# Fitting a minibinder to a universal stress protein

The surface this binder covers is a stretch of helix, the end of a neighbouring strand and a long loop, with aromatic, aliphatic and acidic side chains scattered across them. It belongs to a universal stress protein from Myxococcota, and our 67-residue minibinder meets it mainly with helices 1 and 4. All structures and changes in binding here are computed, not measured.

The target sequence: MNVQKMLVAVDYSPCSKNAVEYALFLASKFGARVDLIHAWDRPYYAREHEIVLGKDSGNPKTLTQVLEETALEEMKAFMNTIQVPDGVQVHHRVCSGHVATVVLEILGKDGYDLLVTGTHGRTGFKHMLLGSIAERLVRLSPVPVITVPPADAEKQA

The starting binder: YSFIRLAYRILKKEAEKSDSESMKELLKEMSAFIDSIDEDELKYPDSPAYKIEEKLFYQMISLLKNQ

Predicted starting complex, target first:
């Protein structure tokens, strides 16, 4: 098995930051590219296409444009918090849709060799071994999955 | 990742630009909701939590359109 392209699912939590840092460490050892993916689920009621900002300022923006821009800004801000090892290529993707579905679909289509994810999401249920999204990814992934536990002091691990 | 957190960031950015008290008050309501809810409940459109999220979202849209 040759690891050349890794996908890391992020939700901007400390656990997902640990997952990114671990993936970058591995990538530096394998000479692999790392792609970060964040998916945000757009509820049915949030499908408005009307101008919601800038109507009077000459820079009109639809709800869809505002959401996409904001989601991308959040990913870029997250990336600014991580140290990328010399020689490691990092790319990012921001998609809308159900998180597990989007990630599994991309793994099947885009030639990834490895999925890395945190064991917990932003809510961090104290007594769960694995968050519901991570559990689904482990169960259904077409490629090997590395789950990275939280390293924060709150876990006392 | 819950949609309400993305909506919160949109409103926060606009509230900082306009210094709007109405937007700041809605941010407090959104923050309280985010802190109180299990995000897994937000997957179900008929849940009370989903309906509260929708209400907060439409309040945000109303404030944004009044810029």
């Amino acid at each position: 098995m040759n690891v050349q392209k890794m996908l890391v699912a992020v939700d901007y939590s400390p656990c997902s930051k640990n997952a990114v840092e671990y993936a970058l460490f591995l990538a530096s050892k394998f000479g692999a590219r790392v792609d970060l993916i964040h998916a945000w689920d757009r509820p049915y009621y949030a499908r408005e296409h009307e101008i919601v900002l800038g109507k009077d300022s000459g820079n009109p923006k639809t709800l869809t444009q505002v959401l996409e821009e904001t989601a991308l800004e959040e990913m870029k801000a997250f990336m600014n918090t991580i140290q990328v090892p010399d020689g490691v290529q990092v790319h990012h993707r921001v998609c809308s849709g159900h998180v597990a579905t989007v990630v599994l679909e991309i793994l099947g289509k885009d030639g990834y060799d490895l999925l890395v994810t945190g064991t917990h999401g932003r809510t961090g249920f104290k007594h769960m071994l694995l968050g519901s999204i991570a559990e689904r990814l482990v169960r259904l992934s077409p490629v090997p999955v590395i789950t990275v536990p939280p390293a924060d002091a709150e876990k006392q691990a | 990742y819950s949609f309400i957190r993305l909506a919160y960031r949109i409103l926060k950015k606009e509230a900082e630009k306009s210094d709007s008290e109405s937007m700041k008050e809605l941010l407090k309501e959104m923050s309280a909701f985010i802190d109180s809810i299990d995000e897994d409940e937000l997957k179900y459109p008929d849940s009370p939590a989903y309906k509260i999220e929708e209400k907060l979202f439409y309040q945000m849209i109303s404030l944004l359109k009044n810029q």

Each trial mutates the reference, meaning the best binder so far, and is compared with it. Mutations are always in the binder.

## Helix 1 and the far end of helix 4

Trial 1. What would you expect from R5E in helix 1 together with I61Q in helix 4?

Prediction: much weaker binding. E5 turns a like-charge encounter with the target's R122 into a salt bridge, but sits near the target's acidic E74. Q61, replacing an isoleucine that only grazes the target, meets its I51 and hydrogen-bonds to its H49 backbone. Meanwhile the binder's L6 loses target L67, and its K65 loses target V52. New polar bonds may not repay lost packing, though we cannot apportion blame.

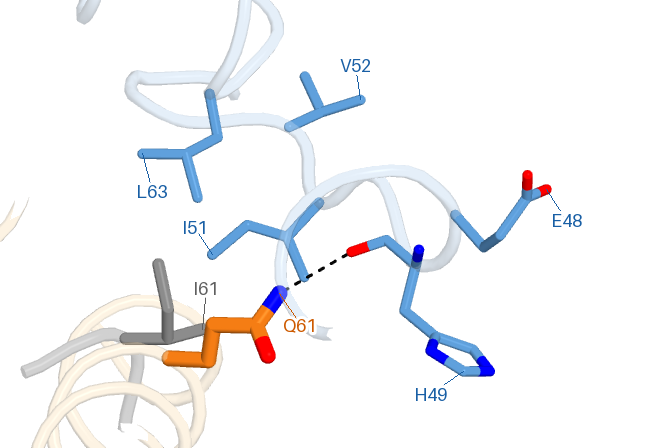
I61Q near the target's H49, I51 and V52, with the old side chain gray, the new one orange and target residues blue. The close-ups each come from a single predicted structure, whose polar contacts are dashed; the text goes by what most predictions agree on, which may be fewer bonds.

Trial 2. Where do I61L and L64V, both in helix 4, belong: stronger binder, weaker binder or no change?

Prediction: no real change. L61 rests against the target's V52, and V64 keeps the contact with target L53 that leucine makes. These loop residues seem to tolerate modest reshaping of their aliphatic partners. We keep the starting design.

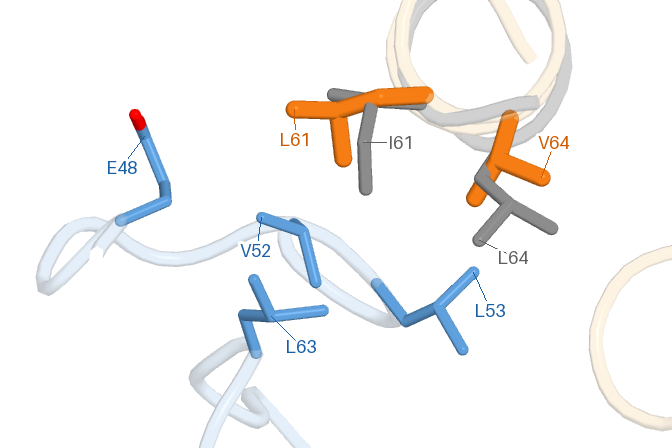
I61L and L64V beside the target's V52, L53 and L63.

Trial 3. Is a variant with I10V in helix 1 and I61V in helix 4 worse than the reference?

Prediction: no, it is better. V10 keeps the target's V66 and T70 but gives up L67. V61 remains at the fringe, while the binder's L64 gains target V52. Smaller side chains may let the helices settle more comfortably, but neither mutation is tested alone. Both carry forward into the new reference.

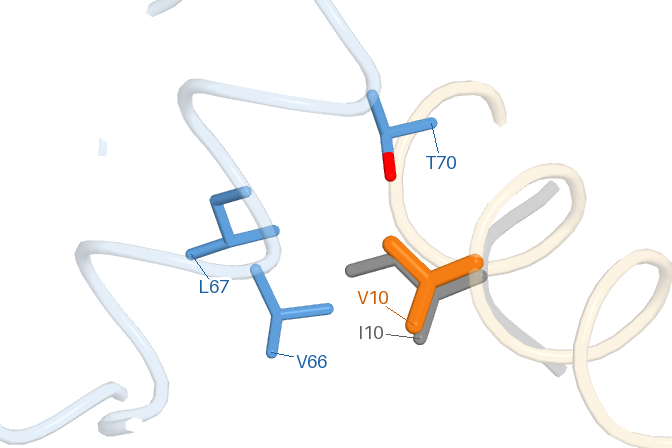
I10V facing the target's V66, L67 and T70.

Trial 4. What should happen with R5K alone?

Prediction: weaker binding. In this reference R5 has no lasting target contact, whereas K5 lies near the target's R122, positive against positive. The binder's V61 gains target L63, but its L64 loses target V52. Repulsion may contribute, since keeping a charge does not mean keeping it in the same place.

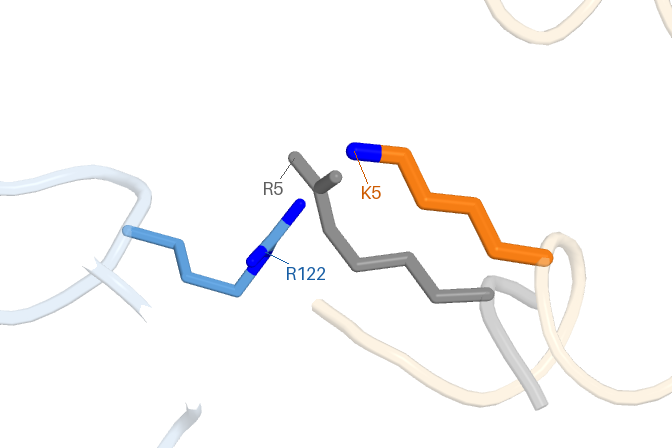
R5K beside the target's R122.

Trial 5. Would you sort R9A, in helix 1, as stronger, weaker or unchanged?

Prediction: a stronger binder. R9 forms a salt bridge with the target's E74, while alanine simply sits against that residue. The binder's Y1 also loses its hydrogen bond to E74. Those losses do not explain a gain, but an exposed salt bridge may earn too little to pay for immobilizing a long side chain and stripping away its water. R9A joins the reference.

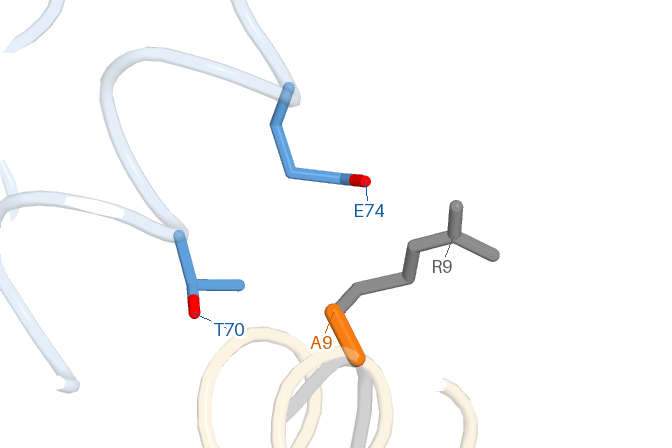
R9A next to the target's T70 and E74.

## Around the target's Y45

Trial 6. Does E54R, in helix 4, bind worse than the reference?

Prediction: no, it is about equivalent. Glutamate and arginine both lie against the target's Y45. Reversing the charge matters little, which suggests that the contact uses the side chain's hydrocarbon stem. The reference keeps E54.

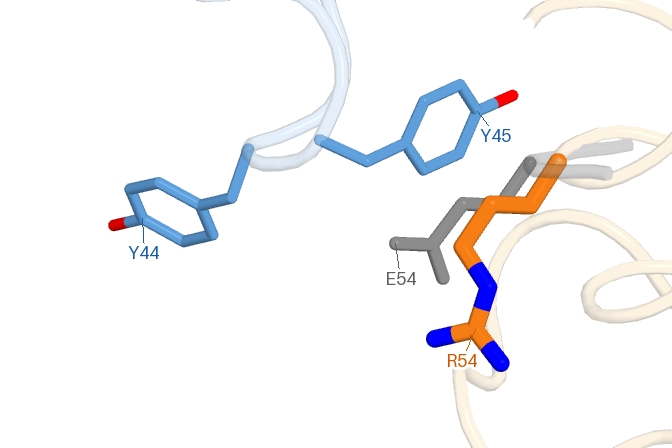
E54R beside the target's Y44 and Y45.

Trial 7. What would you expect next door, from E53Q?

Prediction: roughly unchanged binding. Glutamine preserves the hydrogen bond to the target's Y45, although both it and the binder's F3 lose their packing on that ring. A neutral partner apparently serves the tyrosine about as well as a charged one. E53 stays.

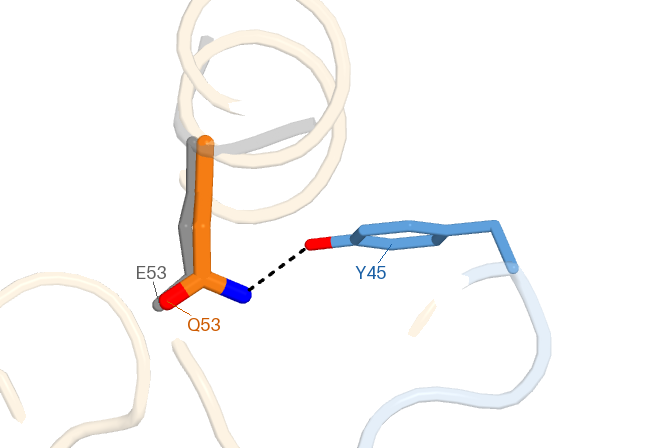
E53Q and the target's Y45.

## The middle of the interface

Trial 8. Which bin takes L6F, in helix 1: stronger, weaker or no change?

Prediction: a much weaker binder. Phenylalanine touches the same target residues as leucine: W40, L67, T70 and A71. Yet over on helix 4, the binder's K65 loses both its salt bridge to target E50 and its contact with target V52. The larger ring may prop the binder out of position, so the same neighbours need not mean the same fit.

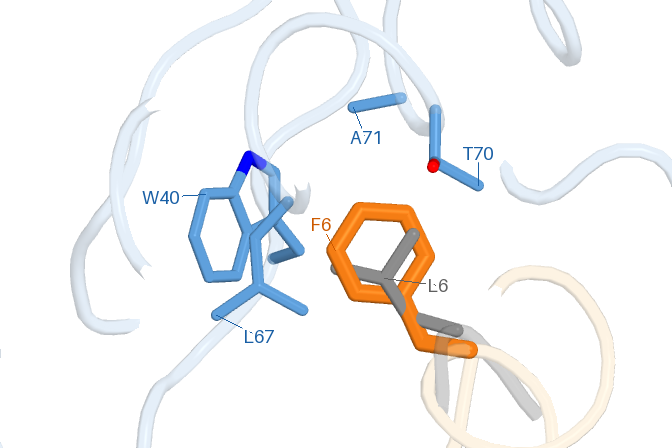
L6F among the target's W40, L67, T70 and A71.

Trial 9. Is R5K combined with F57H, in helix 4, worse than the reference?

Prediction: yes, much worse. K5 lies against the target's R122, as R5 now does. H57 retains phenylalanine's partners, the target's Y45, A46 and L63, but brings polar nitrogens into a greasy site. That plausibly costs something, although R5K has already proved unfavorable in an earlier model and may share the blame.

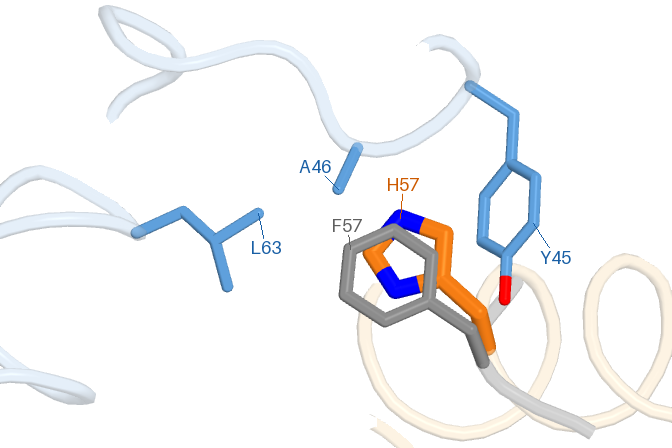
F57H against the target's Y45, A46 and L63.

Trial 10. What would you expect from F57I by itself?

Prediction: much weaker binding. Isoleucine keeps the target's Y45 but no longer reaches A46 or L63, and contacts gained by the binder's Y1, F3 and V10 do not compensate. With histidine in mind, we can infer that this site wants both the reach of a ring and a nonpolar surface.

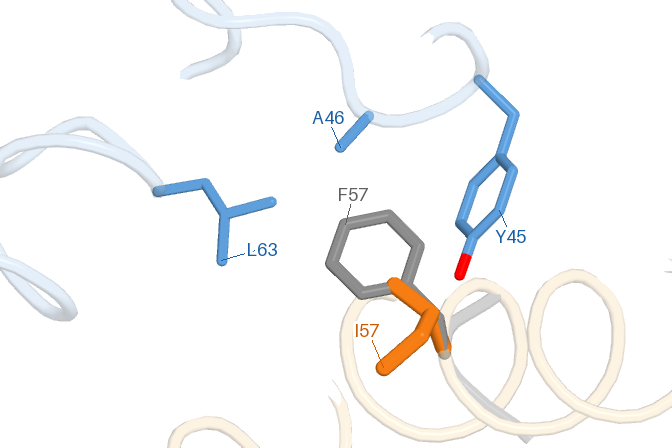
F57I with the target's Y45, A46 and L63.

## The rim

Trial 11. Is K43R, in helix 3, a stronger binder, a weaker one or no change?

Prediction: essentially no change. Lysine only brushes the target's S132, and arginine finds no consistent partner. There seems little to gain or lose from this swap, and K43 remains.

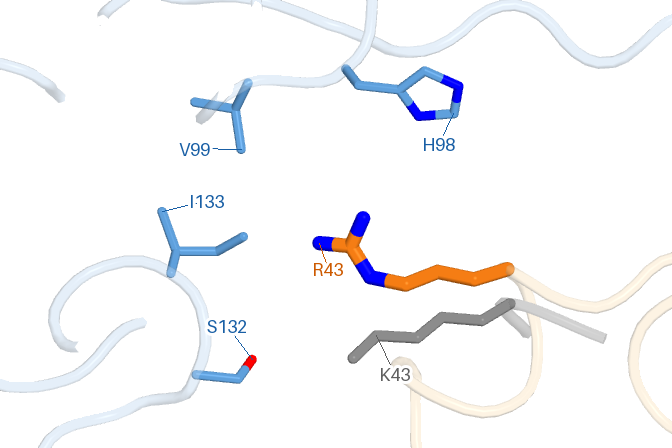
K43R near the target's H98, V99, S132 and I133.

Trial 12. Does R5A with Y50N, in helix 4, fall below the reference?

Prediction: yes, it binds more weakly. A5 still touches the target's R122, without the like charge. But where Y50 lies against the target's Y44 and Y45, asparagine hardly reaches Y45, and the binder's E53 stops packing there too. Lost aromatic contact is a plausible cause, though the mutations are not separated.

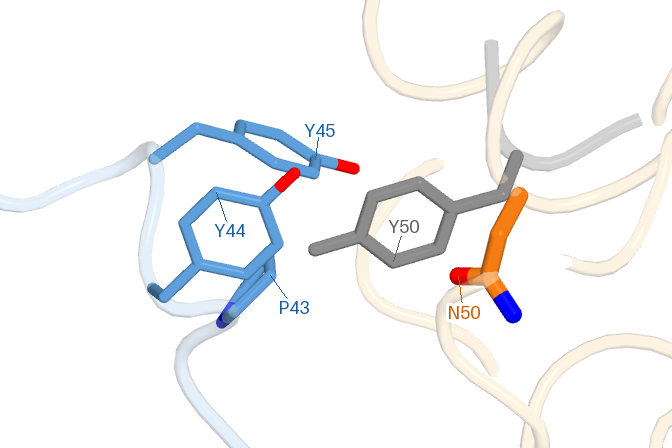
Y50N near the target's P43, Y44 and Y45.

Trial 13. What happens if Y1N, at the binder's N-terminus, accompanies F57I?

Prediction: weaker binding. Y1 covers the target's D11, Y12 and H38, of which asparagine keeps only H38. I57 again misses target A46 and L63. F57I alone gives a larger predicted drop, so this is no evidence that Y1N adds harm, and the contacts do not explain the milder result.

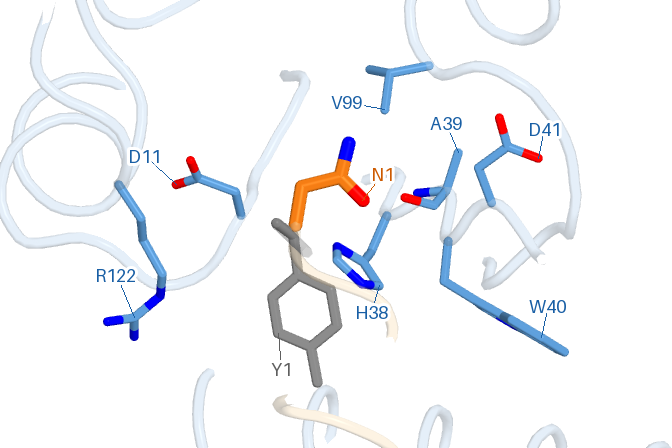
Y1N near the target's D11, H38, W40 and D41.

## Across helices 1 and 4

Trial 14. Where would you file F3D in helix 1 plus E54D: stronger, weaker or unchanged?

Prediction: a much weaker binder. F3 nestles among the target's W40, P43, Y45, A46 and L67; aspartate abandons them all and only skims target D41. The shorter D54 scarcely reaches target Y45. The binder shifts, loosening its Y1 and Y50 as well. Replacing a well-enclosed ring with a charge is probably the larger insult, but neither mutation is isolated.

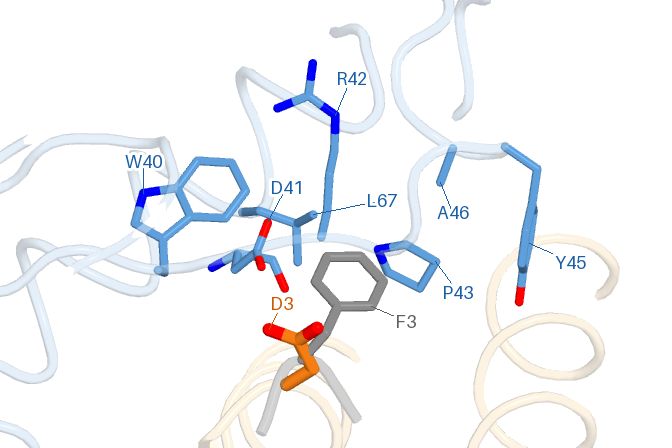
F3D among the target's W40, D41, P43, Y45, A46 and L67.

Trial 15. Is the L6Y and F57V variant worse than the reference?

Prediction: yes, by a wide margin. Y6 hydrogen-bonds to the target's H38 and keeps W40 and A71, but leaves L67 and T70. V57 retains only target Y45. Both echo earlier trials: probably too much bulk at position 6 and too little reach at 57.

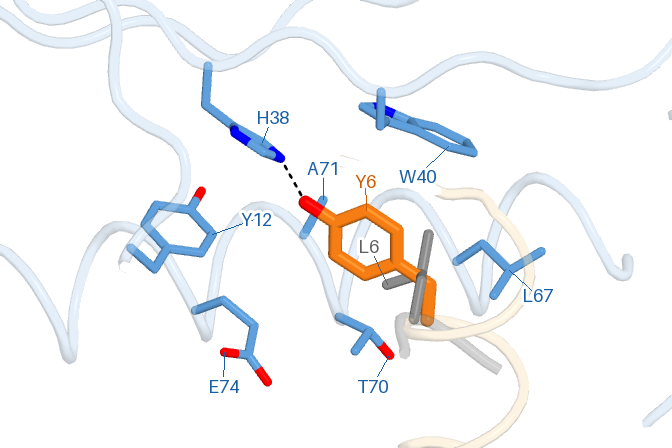
L6Y near the target's H38, W40, L67, T70 and A71.

Trial 16. What would you expect from F57M and Y58H, neighbours in helix 4?

Prediction: much weaker binding. Methionine, although long and nonpolar, also holds only the target's Y45, and H58 loses tyrosine's faint contact with that residue. The binder's Y1 gains backbone hydrogen bonds to target A39 and D41, but its F3 loses target W40. A flexible chain seems a poor substitute for the ring at 57, though Y58H may contribute.

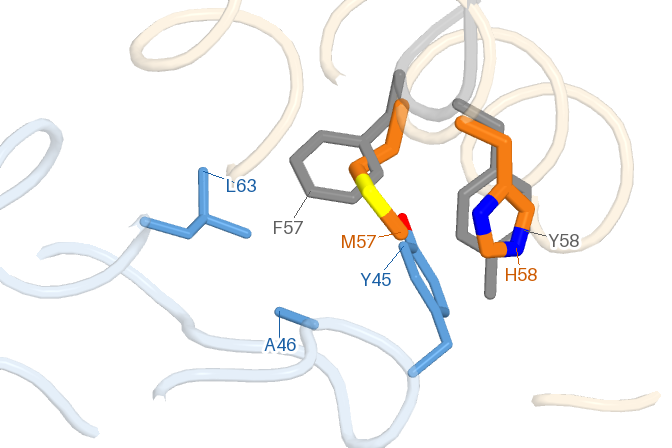
F57M and Y58H beside the target's Y45, A46 and L63.

Trial 17. How would you sort Y1N with A9K: stronger, weaker or no change?

Prediction: a weaker binder. N1 gives up the target's D11, Y12 and H38 for a glancing touch on D41. K9 restores a salt bridge with target E74. Either mutation could be responsible, but once again the design with that bridge is the less favored one.

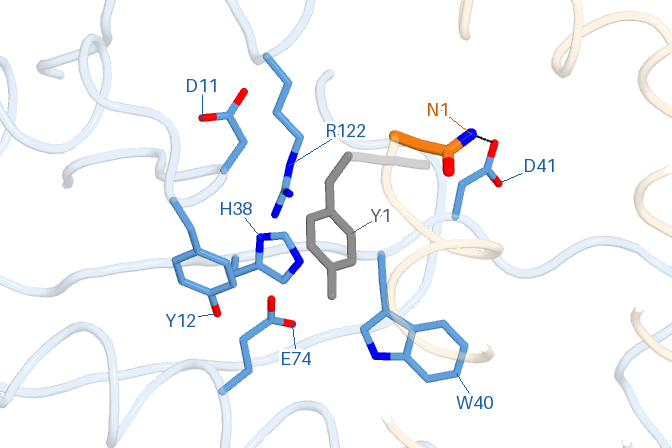
Y1N near the target's D11, Y12, H38 and D41.

Trial 18. Is K43R together with L64Y worse than the reference?

Prediction: yes, far worse. R43 again has no stable partner, and its neutrality alone points to L64Y. Tyrosine still meets the target's L53, but the binder's E14 loses that residue and its K65 loses target E50 and V52. The binder's F57 and Y58 now touch target H49. The bulky ring appears to disturb how this loop sits.

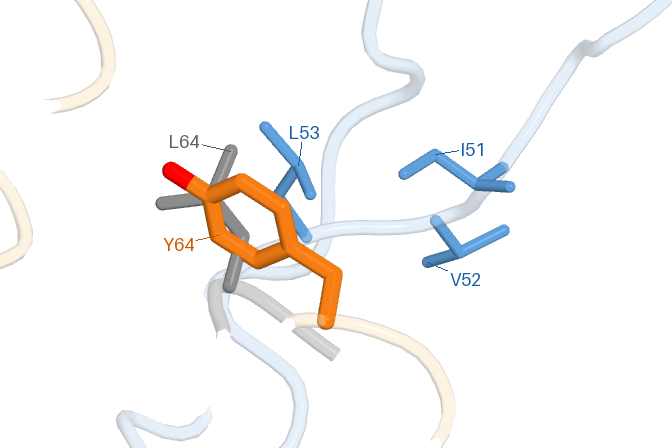
L64Y beside the target's I51, V52 and L53.

Trial 19. What would you expect from E53P with E54Y?

Prediction: much weaker binding. Proline loses the hydrogen bond and packing with the target's Y45. Y54 trades that ring for target P43 and Y44, hydrogen-bonding to the Y44 backbone. The binder moves, and its F3 loses target W40, Y45 and A46. Proline may distort helix 4, although the tyrosine could also drive the shift.

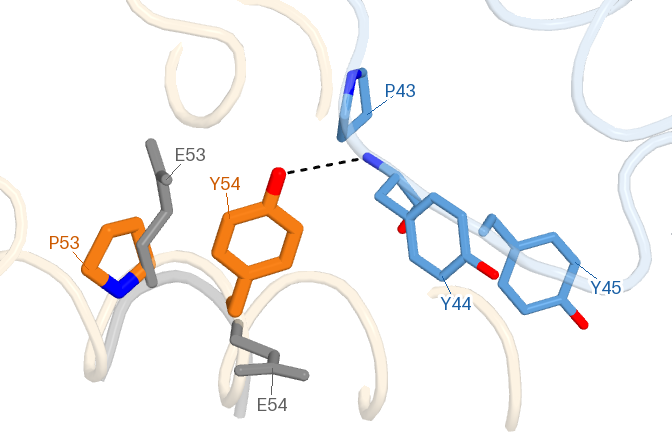
E53P and E54Y near the target's P43, Y44 and Y45.

## The interface as a whole

The best design is the reference from trial 5, carrying R9A, I10V and I61V. It is predicted to bind far better than the start, and its interface is modelled with confidence.

The final binder: YSFIRLAYAVLKKEAEKSDSESMKELLKEMSAFIDSIDEDELKYPDSPAYKIEEKLFYQMVSLLKNQ

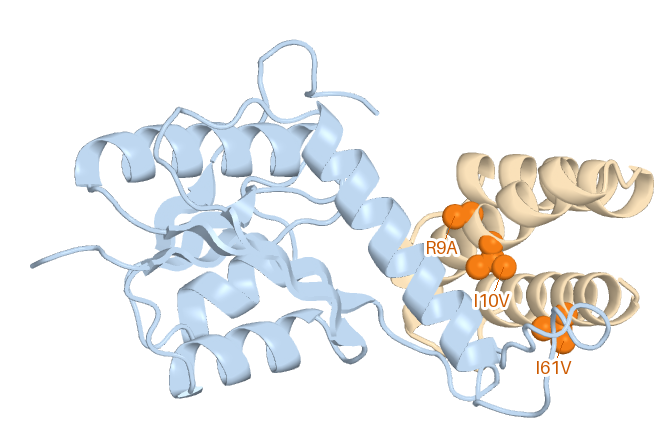
The final complex, with the target pale blue, the binder pale orange and side chains that differ from the start as orange spheres.

So what does this target want? The predictions favor a nonpolar centre built from binder F3, L6 and F57: one phenylalanine among the target's W40, P43, Y45, A46 and L67, a leucine between target W40 and the helix, and another phenylalanine spanning target Y45, A46 and L63. Around target Y45, they favor keeping the binder's Y50, a hydrogen-bonding partner at 53 and a long side chain of either charge at 54.

Facing the target's helix, they favor small residues, alanine at 9 and valine at 10, while binder K13 pairs with target E73. Facing the loop, they favor compact aliphatic residues at 61 and 64, with binder K65 reaching target E50 and V52.

The changes they disfavor are aromatic bulk at 6 or 64, lysine at 5 and replacing F57. On evidence from paired mutations, they also argue against aspartate at 3 and proline at 53. Above all, they favor preserving the fit of the centre over adding a salt bridge or hydrogen bond at its edge.